Interviewer: The target is a bacterial 4-vinyl reductase 4VR domain-containing protein: MISCTEFIPVYSELFIFLEQQGGKTAVIRFWEHLSDSFLTNLRDLVARKGLAGCYEYWSHTLSDEAADFKMSLDEDSHVFTIEMRRCPSKGRLLEEKSSKIYPDYCLHCDILYRRVLEPLGYEYHIDLSNSGDARCKLVVSEISIKSKAMYNQQE

The starting binder is a nanobody, numbered sequentially rather than by an antibody scheme: QVQLQESGGGVVGPGGSLRLACAFSGRIGIIYELAWFRQTPGEERDFVAAIRYYTGRTSYGDFVEGRFTITRDNAKNTVNLQMNFLKPEDTADYYCAALIYYRGLPAQVYWGQGTQVTVSS

The predicted pose of the binder on its target:
Amino acid sequence: MISCTEFIPVYSELFIFLEQQGGKTAVIRFWEHLSDSFLTNLRDLVARKGLAGCYEYWSHTLSDEAADFKMSLDEDSHVFTIEMRRCPSKGRLLEEKSSKIYPDYCLHCDILYRRVLEPLGYEYHIDLSNSGDARCKLVVSEISIKSKAMYNQQE
Amino acid sequence: QVQLQESGGGVVGPGGSLRLACAFSGRIGIIYELAWFRQTPGEERDFVAAIRYYTGRTSYGDFVEGRFTITRDNAKNTVNLQMNFLKPEDTADYYCAALIYYRGLPAQVYWGQGTQVTVSS
């Protein structure tokens, strides 16, 4: 039986295998499938609660994984932010000496969550520039019609 | 792309009520937010009310002071503005707006043609 701590290296190996079999397209299709099949809780929470749904979802999942993070919801600006100081997924891969790490491993976090959140009316951004240190920054925001209308009047 | 058409404007006395409606037609993308704006001649459009499409959260311009209510009807593809206790300073052209995402394009604001509301003694 593969332990829970071994599943993260298995994910990385699966991505490597999929790319070898069908290129980056195969990997992206798998990530899209995971988003559709395994993120229904996130989708349901955000559909009902908006950005507070993001806060509830990630408060639960990140706390269970002993992640090092700071998370905030600014209700005035409608911006939700996660500053990931030690990602439990990428951090585990960096600790493993016997497994290869898929070069674009962290890109699945862009595809998985963007695919859920954009159809619900949120802008999703993830900064992966520090992913080599198991750090990233995720921002989910509303684009207000009031702010956008100001830009459109100037054009 | 989407087409927006306002209706329900007209002339009413002070303290009166009107209900504006906006209907969507054409190829409707993913709606993020629906809103009403108003404009008097020679001035910029002023924010009246908005409603988030999925959550139903509403917001209002300060001048509304609890007198207006924005609602939407998902089944009819409409957004409405119930305006109560109207004042002469509410006289303006009222515009429906929608913030819409189409695949492959940034979300943008789409406007209706406007409907005139006149509050006269």

Designer: All the structures and binding effects here are computed rather than measured, so they may be mistaken.

Interviewer: The binder's L99, in CDR3, rests against target I143, S144, I145 and K148. Is L99R better, worse or the same for binding as our reference, the starting design?

Designer: Far worse, by prediction. No reliable bound arrangement emerges, so I can only infer that a long, positive side chain suits neither the target's isoleucines nor its K148.

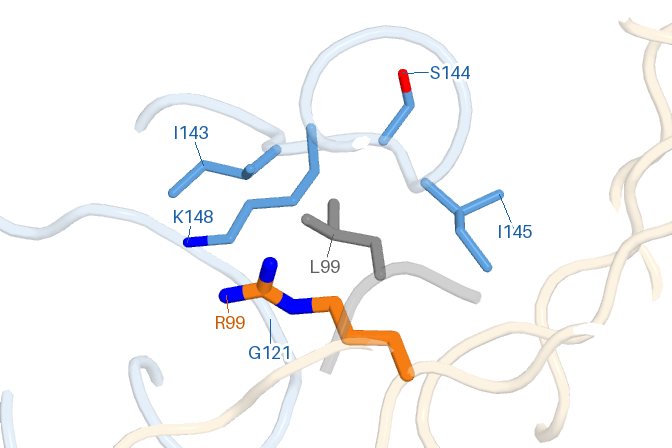
L99R beside target I143, S144, I145 and K148, with the old side chain gray, the new one orange and target residues blue. Only one of the repeated predictions is pictured each time, with dashes for its possible hydrogen bonds; the text goes by what most predictions agree on, which may be fewer bonds.

Interviewer: In CDR2, binder Y54 leans on target L120. How does Y54V look for binding?

Designer: Unremarkable, with predicted binding about unchanged. Valine leaves L120 and only grazes target A47, which suggests the ring's contact is dispensable here. The reference stays.

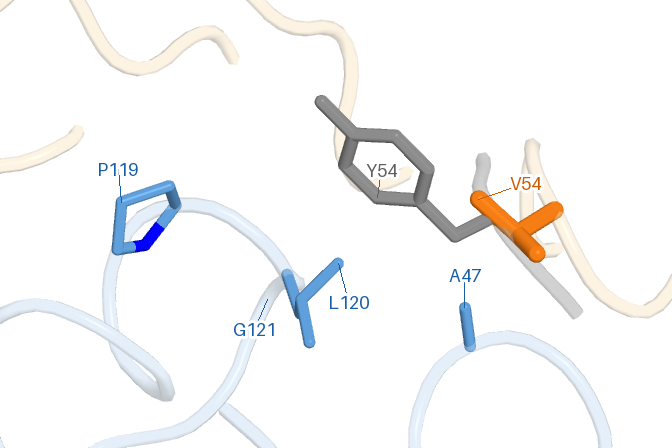
Y54V with target A47, P119, L120 and G121.

Interviewer: Binder I30, in CDR1, lies against target P119. Would the I30V variant outcompete the reference?

Designer: Plausibly not; they look evenly matched in the predictions, so I30 stays. The shorter valine hardly reaches P119, implying that this contact contributes little.

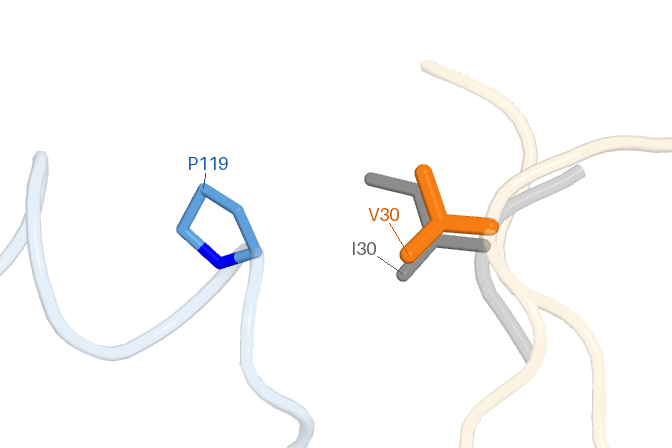
I30V beside target P119.

Interviewer: Binder R52, in CDR2, hydrogen-bonds to the backbone of target G121 and I143 and lies against E142. Predict the consequence of R52H for target engagement.

Designer: Probably weaker engagement. Histidine makes no lasting contact, and binder I30 also loses target P119. The short ring likely lacks arginine's reach and its ability to donate hydrogen bonds in several directions.

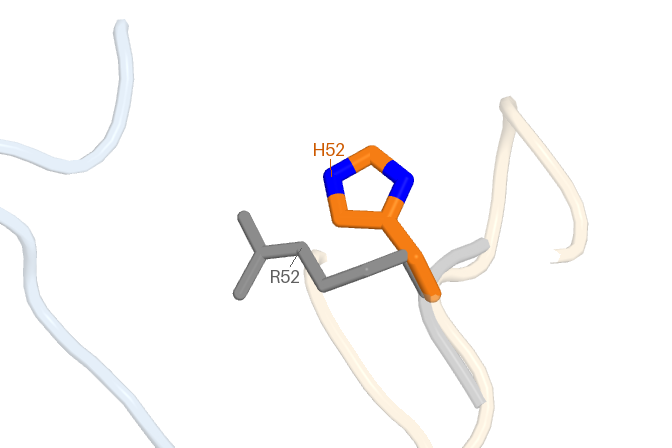
R52H, with the old binder laid onto the new pose and no target residue close enough to draw.

Interviewer: Back to binder I30 on target P119, and binder Y54 on target L120. What's the binding outcome of I30D+Y54F?

Designer: A predicted improvement, and this becomes the reference. D30 only brushes P119, while F54 contacts target A47 as well as L120. Dropping the hydroxyl may suit that nonpolar patch, or aspartate may suit a position with little to grip. Neither substitution can be credited alone.

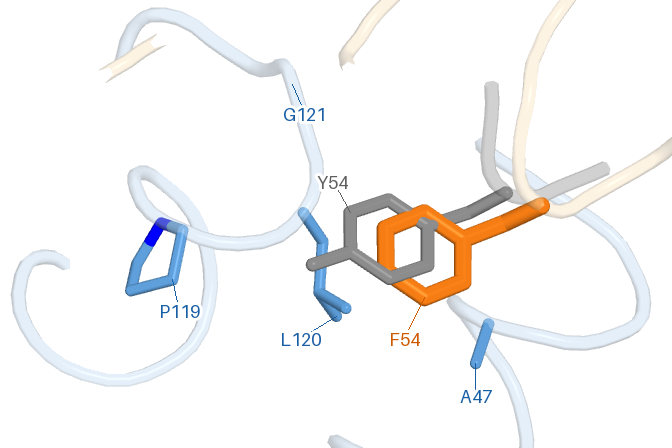
Y54F with target A47, P119, L120 and G121.

Interviewer: Binder R52 now adds a salt bridge with target E142 to its backbone bonds, and V109 in CDR3 touches target I145 and K148. Does R52K+V109T leave the target bound more firmly?

Designer: No, far less firmly, as modelled. K52 keeps only the bond to target I143, and T109 touches only I145. Binder Y32 gains target P119, while binder L99 loses target S144. Lysine probably cannot reproduce arginine's network, and threonine brings polarity to a nonpolar contact; either could hurt.

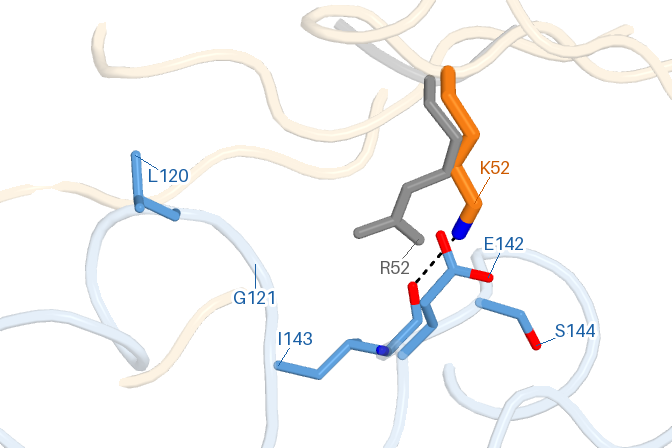
R52K with target G121, E142 and I143.

Interviewer: Binder A35, in CDR1, sits against target I145, and R57, in CDR2, forms a salt bridge with target E142. Is A35Q+R57Y better, worse or the same?

Designer: Far worse in the prediction, with no trustworthy placement of the binder. Glutamine may crowd I145, and tyrosine cannot supply the positive charge, but their effects can't be separated.

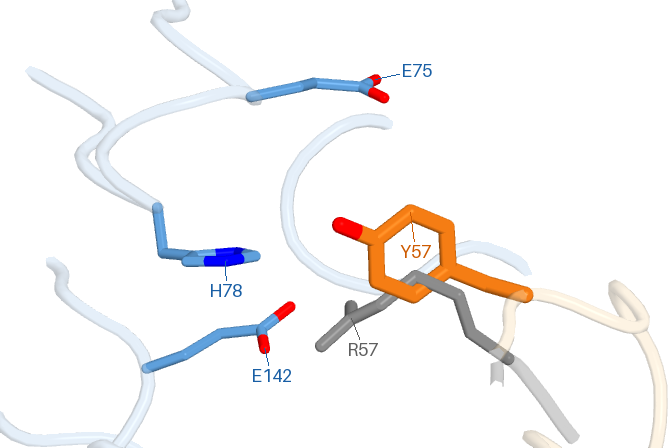
R57Y with target E75, H78 and E142.

Interviewer: While binder R57 pairs with target E142, R103 in CDR3 sits near the similarly charged target R115. How does R57E+R103P look?

Designer: Poor; predicted binding deteriorates. E57 puts a negative charge beside E142, and P103 has no stable contact. Binder Y101 gains packing and a hydrogen bond with target E118. Turning attraction into repulsion plausibly outweighs any relief near R115, though proline could also strain the loop.

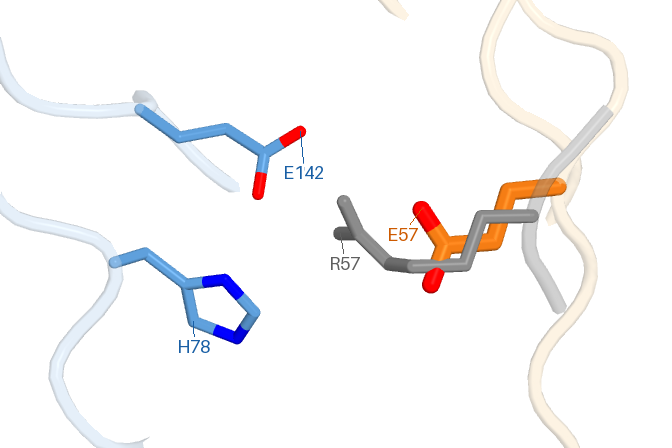
R57E with target H78 and E142.

Interviewer: Binder A35 contacts target I145, which A97 in CDR3 just brushes. Would A35S+A97L outcompete the reference?

Designer: No, it is expected to lose by a wide margin. There is no dependable complex to inspect. Perhaps the space around I145 cannot accommodate leucine's bulk, serine's polarity, or both.

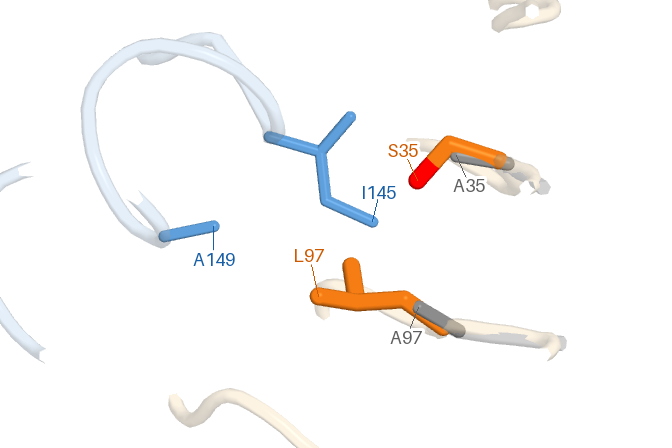
A35S+A97L laid onto the earlier design's pose, with target I145 and A149.

Interviewer: Binder E33, in CDR1, rests on target I145 and hydrogen-bonds to its backbone, while binder R52 holds target G121, E142 and I143. Predict the consequence of E33Y+R52L.

Designer: Probably much weaker engagement, and no convincing binding mode appears. Leucine's side chain cannot hydrogen-bond, and tyrosine is shaped very differently from glutamate, so both grips on the target's backbone may be gone.

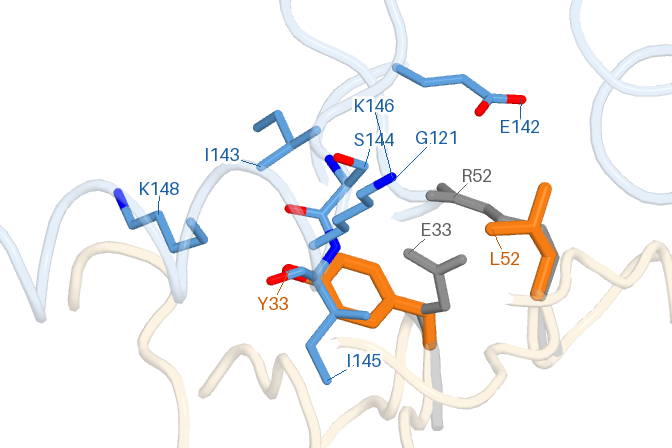
E33Y+R52L laid onto the earlier design's pose, with target G121, E142, I143 and I145.

Interviewer: Binder F54 touches target A47 and L120, and binder V109 touches target I145 and K148. What's the outcome of F54Y+V109I?

Designer: An improvement in computed binding, making this the reference, with D30 retained. Y54 contacts just L120, while I109 keeps valine's partners and adds target A149. Elsewhere, binder E44 meets target Q153, binder Y101 contacts and hydrogen-bonds to target E118, and binder L99 loses target S144. Isoleucine's extra carbon may fill space along the target's helix, although the pair doesn't isolate that effect.

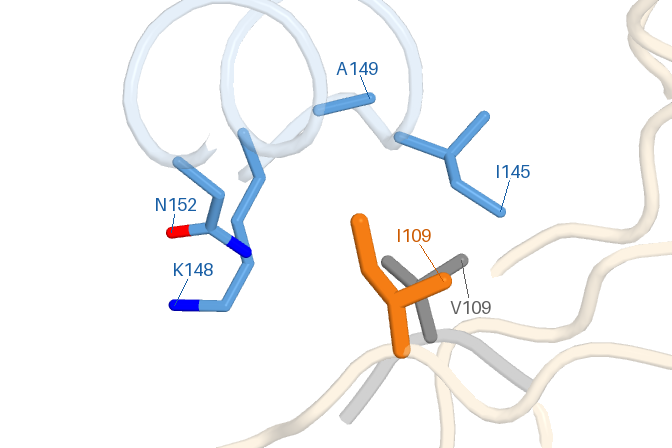
V109I with target I145, K148, A149 and N152.

Interviewer: Binder R52 still links target G121, E142 and I143, and binder A97 skims target I145. I'm curious whether R52G+A97P holds the target more firmly.

Designer: No, far less firmly by prediction, and the binder finds no clear position. Glycine removes the side chain behind those links, while proline may distort the base of CDR3. Either could be responsible.

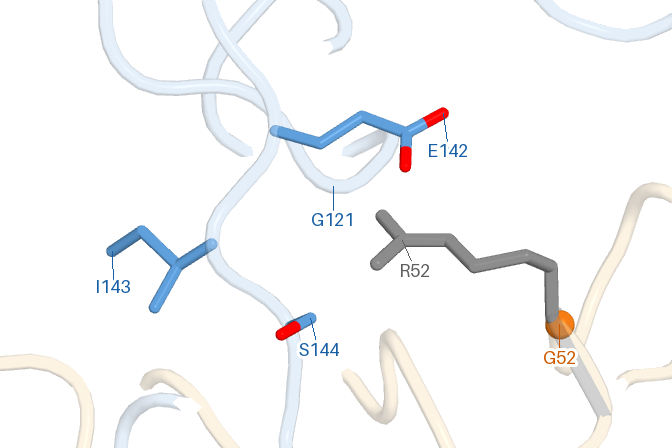
R52G laid onto the earlier design's pose, with target G121, E142, I143 and S144.

Interviewer: R52L+L99F replaces that same arginine along with binder L99, which lies against target I143, I145 and K148. Better, worse or the same?

Designer: Predicted to be far worse, with no credible bound structure. Losing the arginine's polar bonds is a likely cause, so this says little about whether phenylalanine alone would fit.

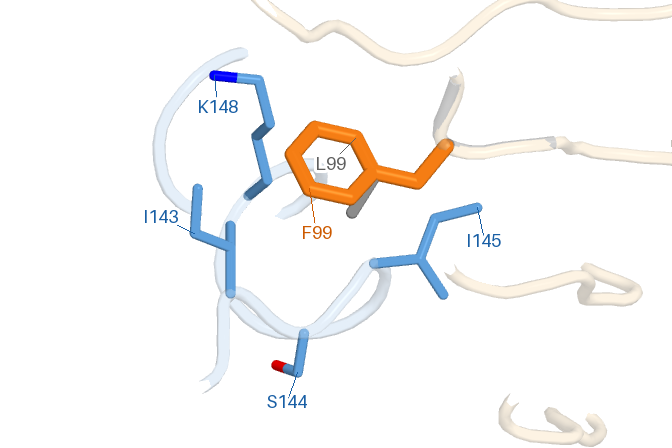
L99F laid onto the earlier design's pose, with target I143, S144, I145 and K148.

Interviewer: Binder A50, in CDR2, scarcely reaches target I145. How does A50I look for binding?

Designer: Poor; modelled binding declines. I50 does press against I145, but binder A35 loses that contact, and binder E44 and R45 lose target Q153. Binder E33 gains packing and a hydrogen bond with target S144, yet comes near the negative target E142. The added bulk seems to shift the interface, costing more than it gains.

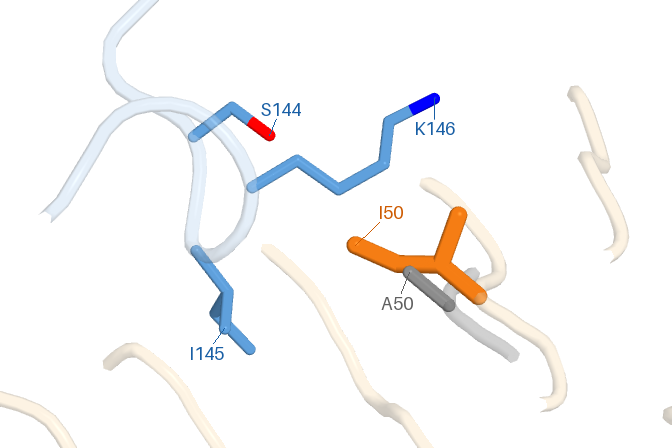
A50I with target S144, I145 and K146.

Interviewer: Binder L99 and I109 share target I145 and K148, with the former also on I143 and the latter on A149. Would L99M+I109V outcompete the reference?

Designer: Plausibly not; they are predicted to be about level, so the reference stands. M99 keeps leucine's partners and adds target S144, V109 gives up A149, and binder E44 loses target Q153. A gain and a loss may cancel, or both substitutions may simply be mild.

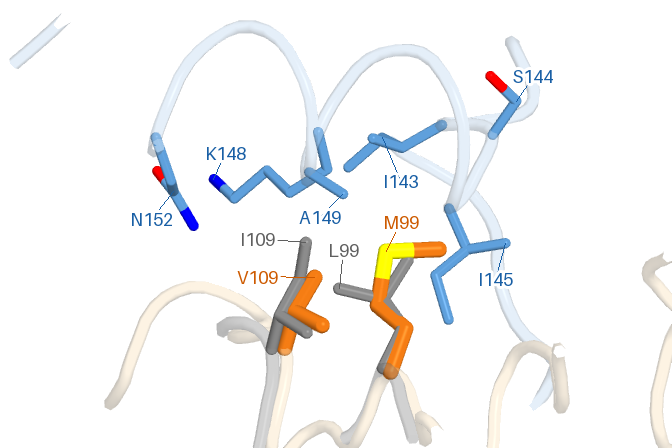
L99M+I109V with target I143, S144, I145, K148 and A149.

Interviewer: Binder Y32, in CDR1, hydrogen-bonds to the backbone of target E118 and rests on G121. Predict the consequence of Y32I.

Designer: Probably stronger engagement, and it becomes the reference. I32 nestles against target L120 and G121. The tyrosine's hydrogen bond goes, as does the one from binder Y101 to E118, so a better nonpolar fit apparently outweighs them.

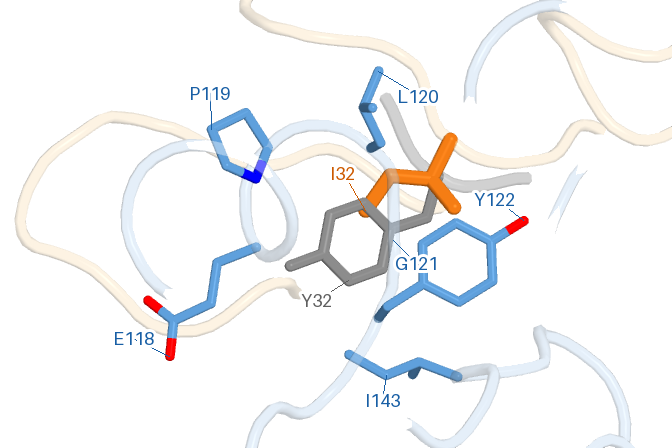
Y32I with target E118, P119, L120 and G121.

Interviewer: Which design is best overall?

Designer: That one, which carries I30D+Y32I+V109I relative to the start. It is predicted to bind far better than the starting design, with a confidently modelled interface. Its sequence is: QVQLQESGGGVVGPGGSLRLACAFSGRIGDIIELAWFRQTPGEERDFVAAIRYYTGRTSYGDFVEGRFTITRDNAKNTVNLQMNFLKPEDTADYYCAALIYYRGLPAQIYWGQGTQVTVSS

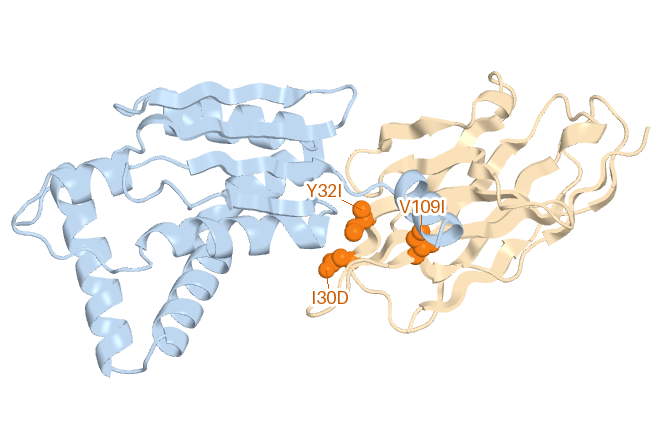
The whole final complex, with the target pale blue, the binder pale orange and side chains that differ from the start as orange spheres.

Interviewer: What does this target want from a binder?

Designer: The predictions favor a nonpolar cradle for the target's helix at I145, K148 and A149. On the binder, that means small residues at 35, 50 and probably 97, and larger aliphatic ones at 99 and 109: leucine and isoleucine, or about equally methionine and valine together. Framework F37 and W111 cover target A149, and framework F47 meets target K146.

They also favor polar anchors: binder R52 for the backbone of target G121 and I143, binder E33 for the backbone of target I145, and binder R52 and R57 for the charge on target E142. Every variant replacing R52 fares worse, though only R52H isolates it, and the evidence for E33 and R57 comes from paired substitutions.

Near target L120 and G121, isoleucine is preferred to tyrosine at binder position 32, while 30 and 54 look tolerant. The predictions argue against positive charge at binder position 99, extra bulk at 50 and, less certainly, negative charge at 57 or larger side chains at 35 and 97.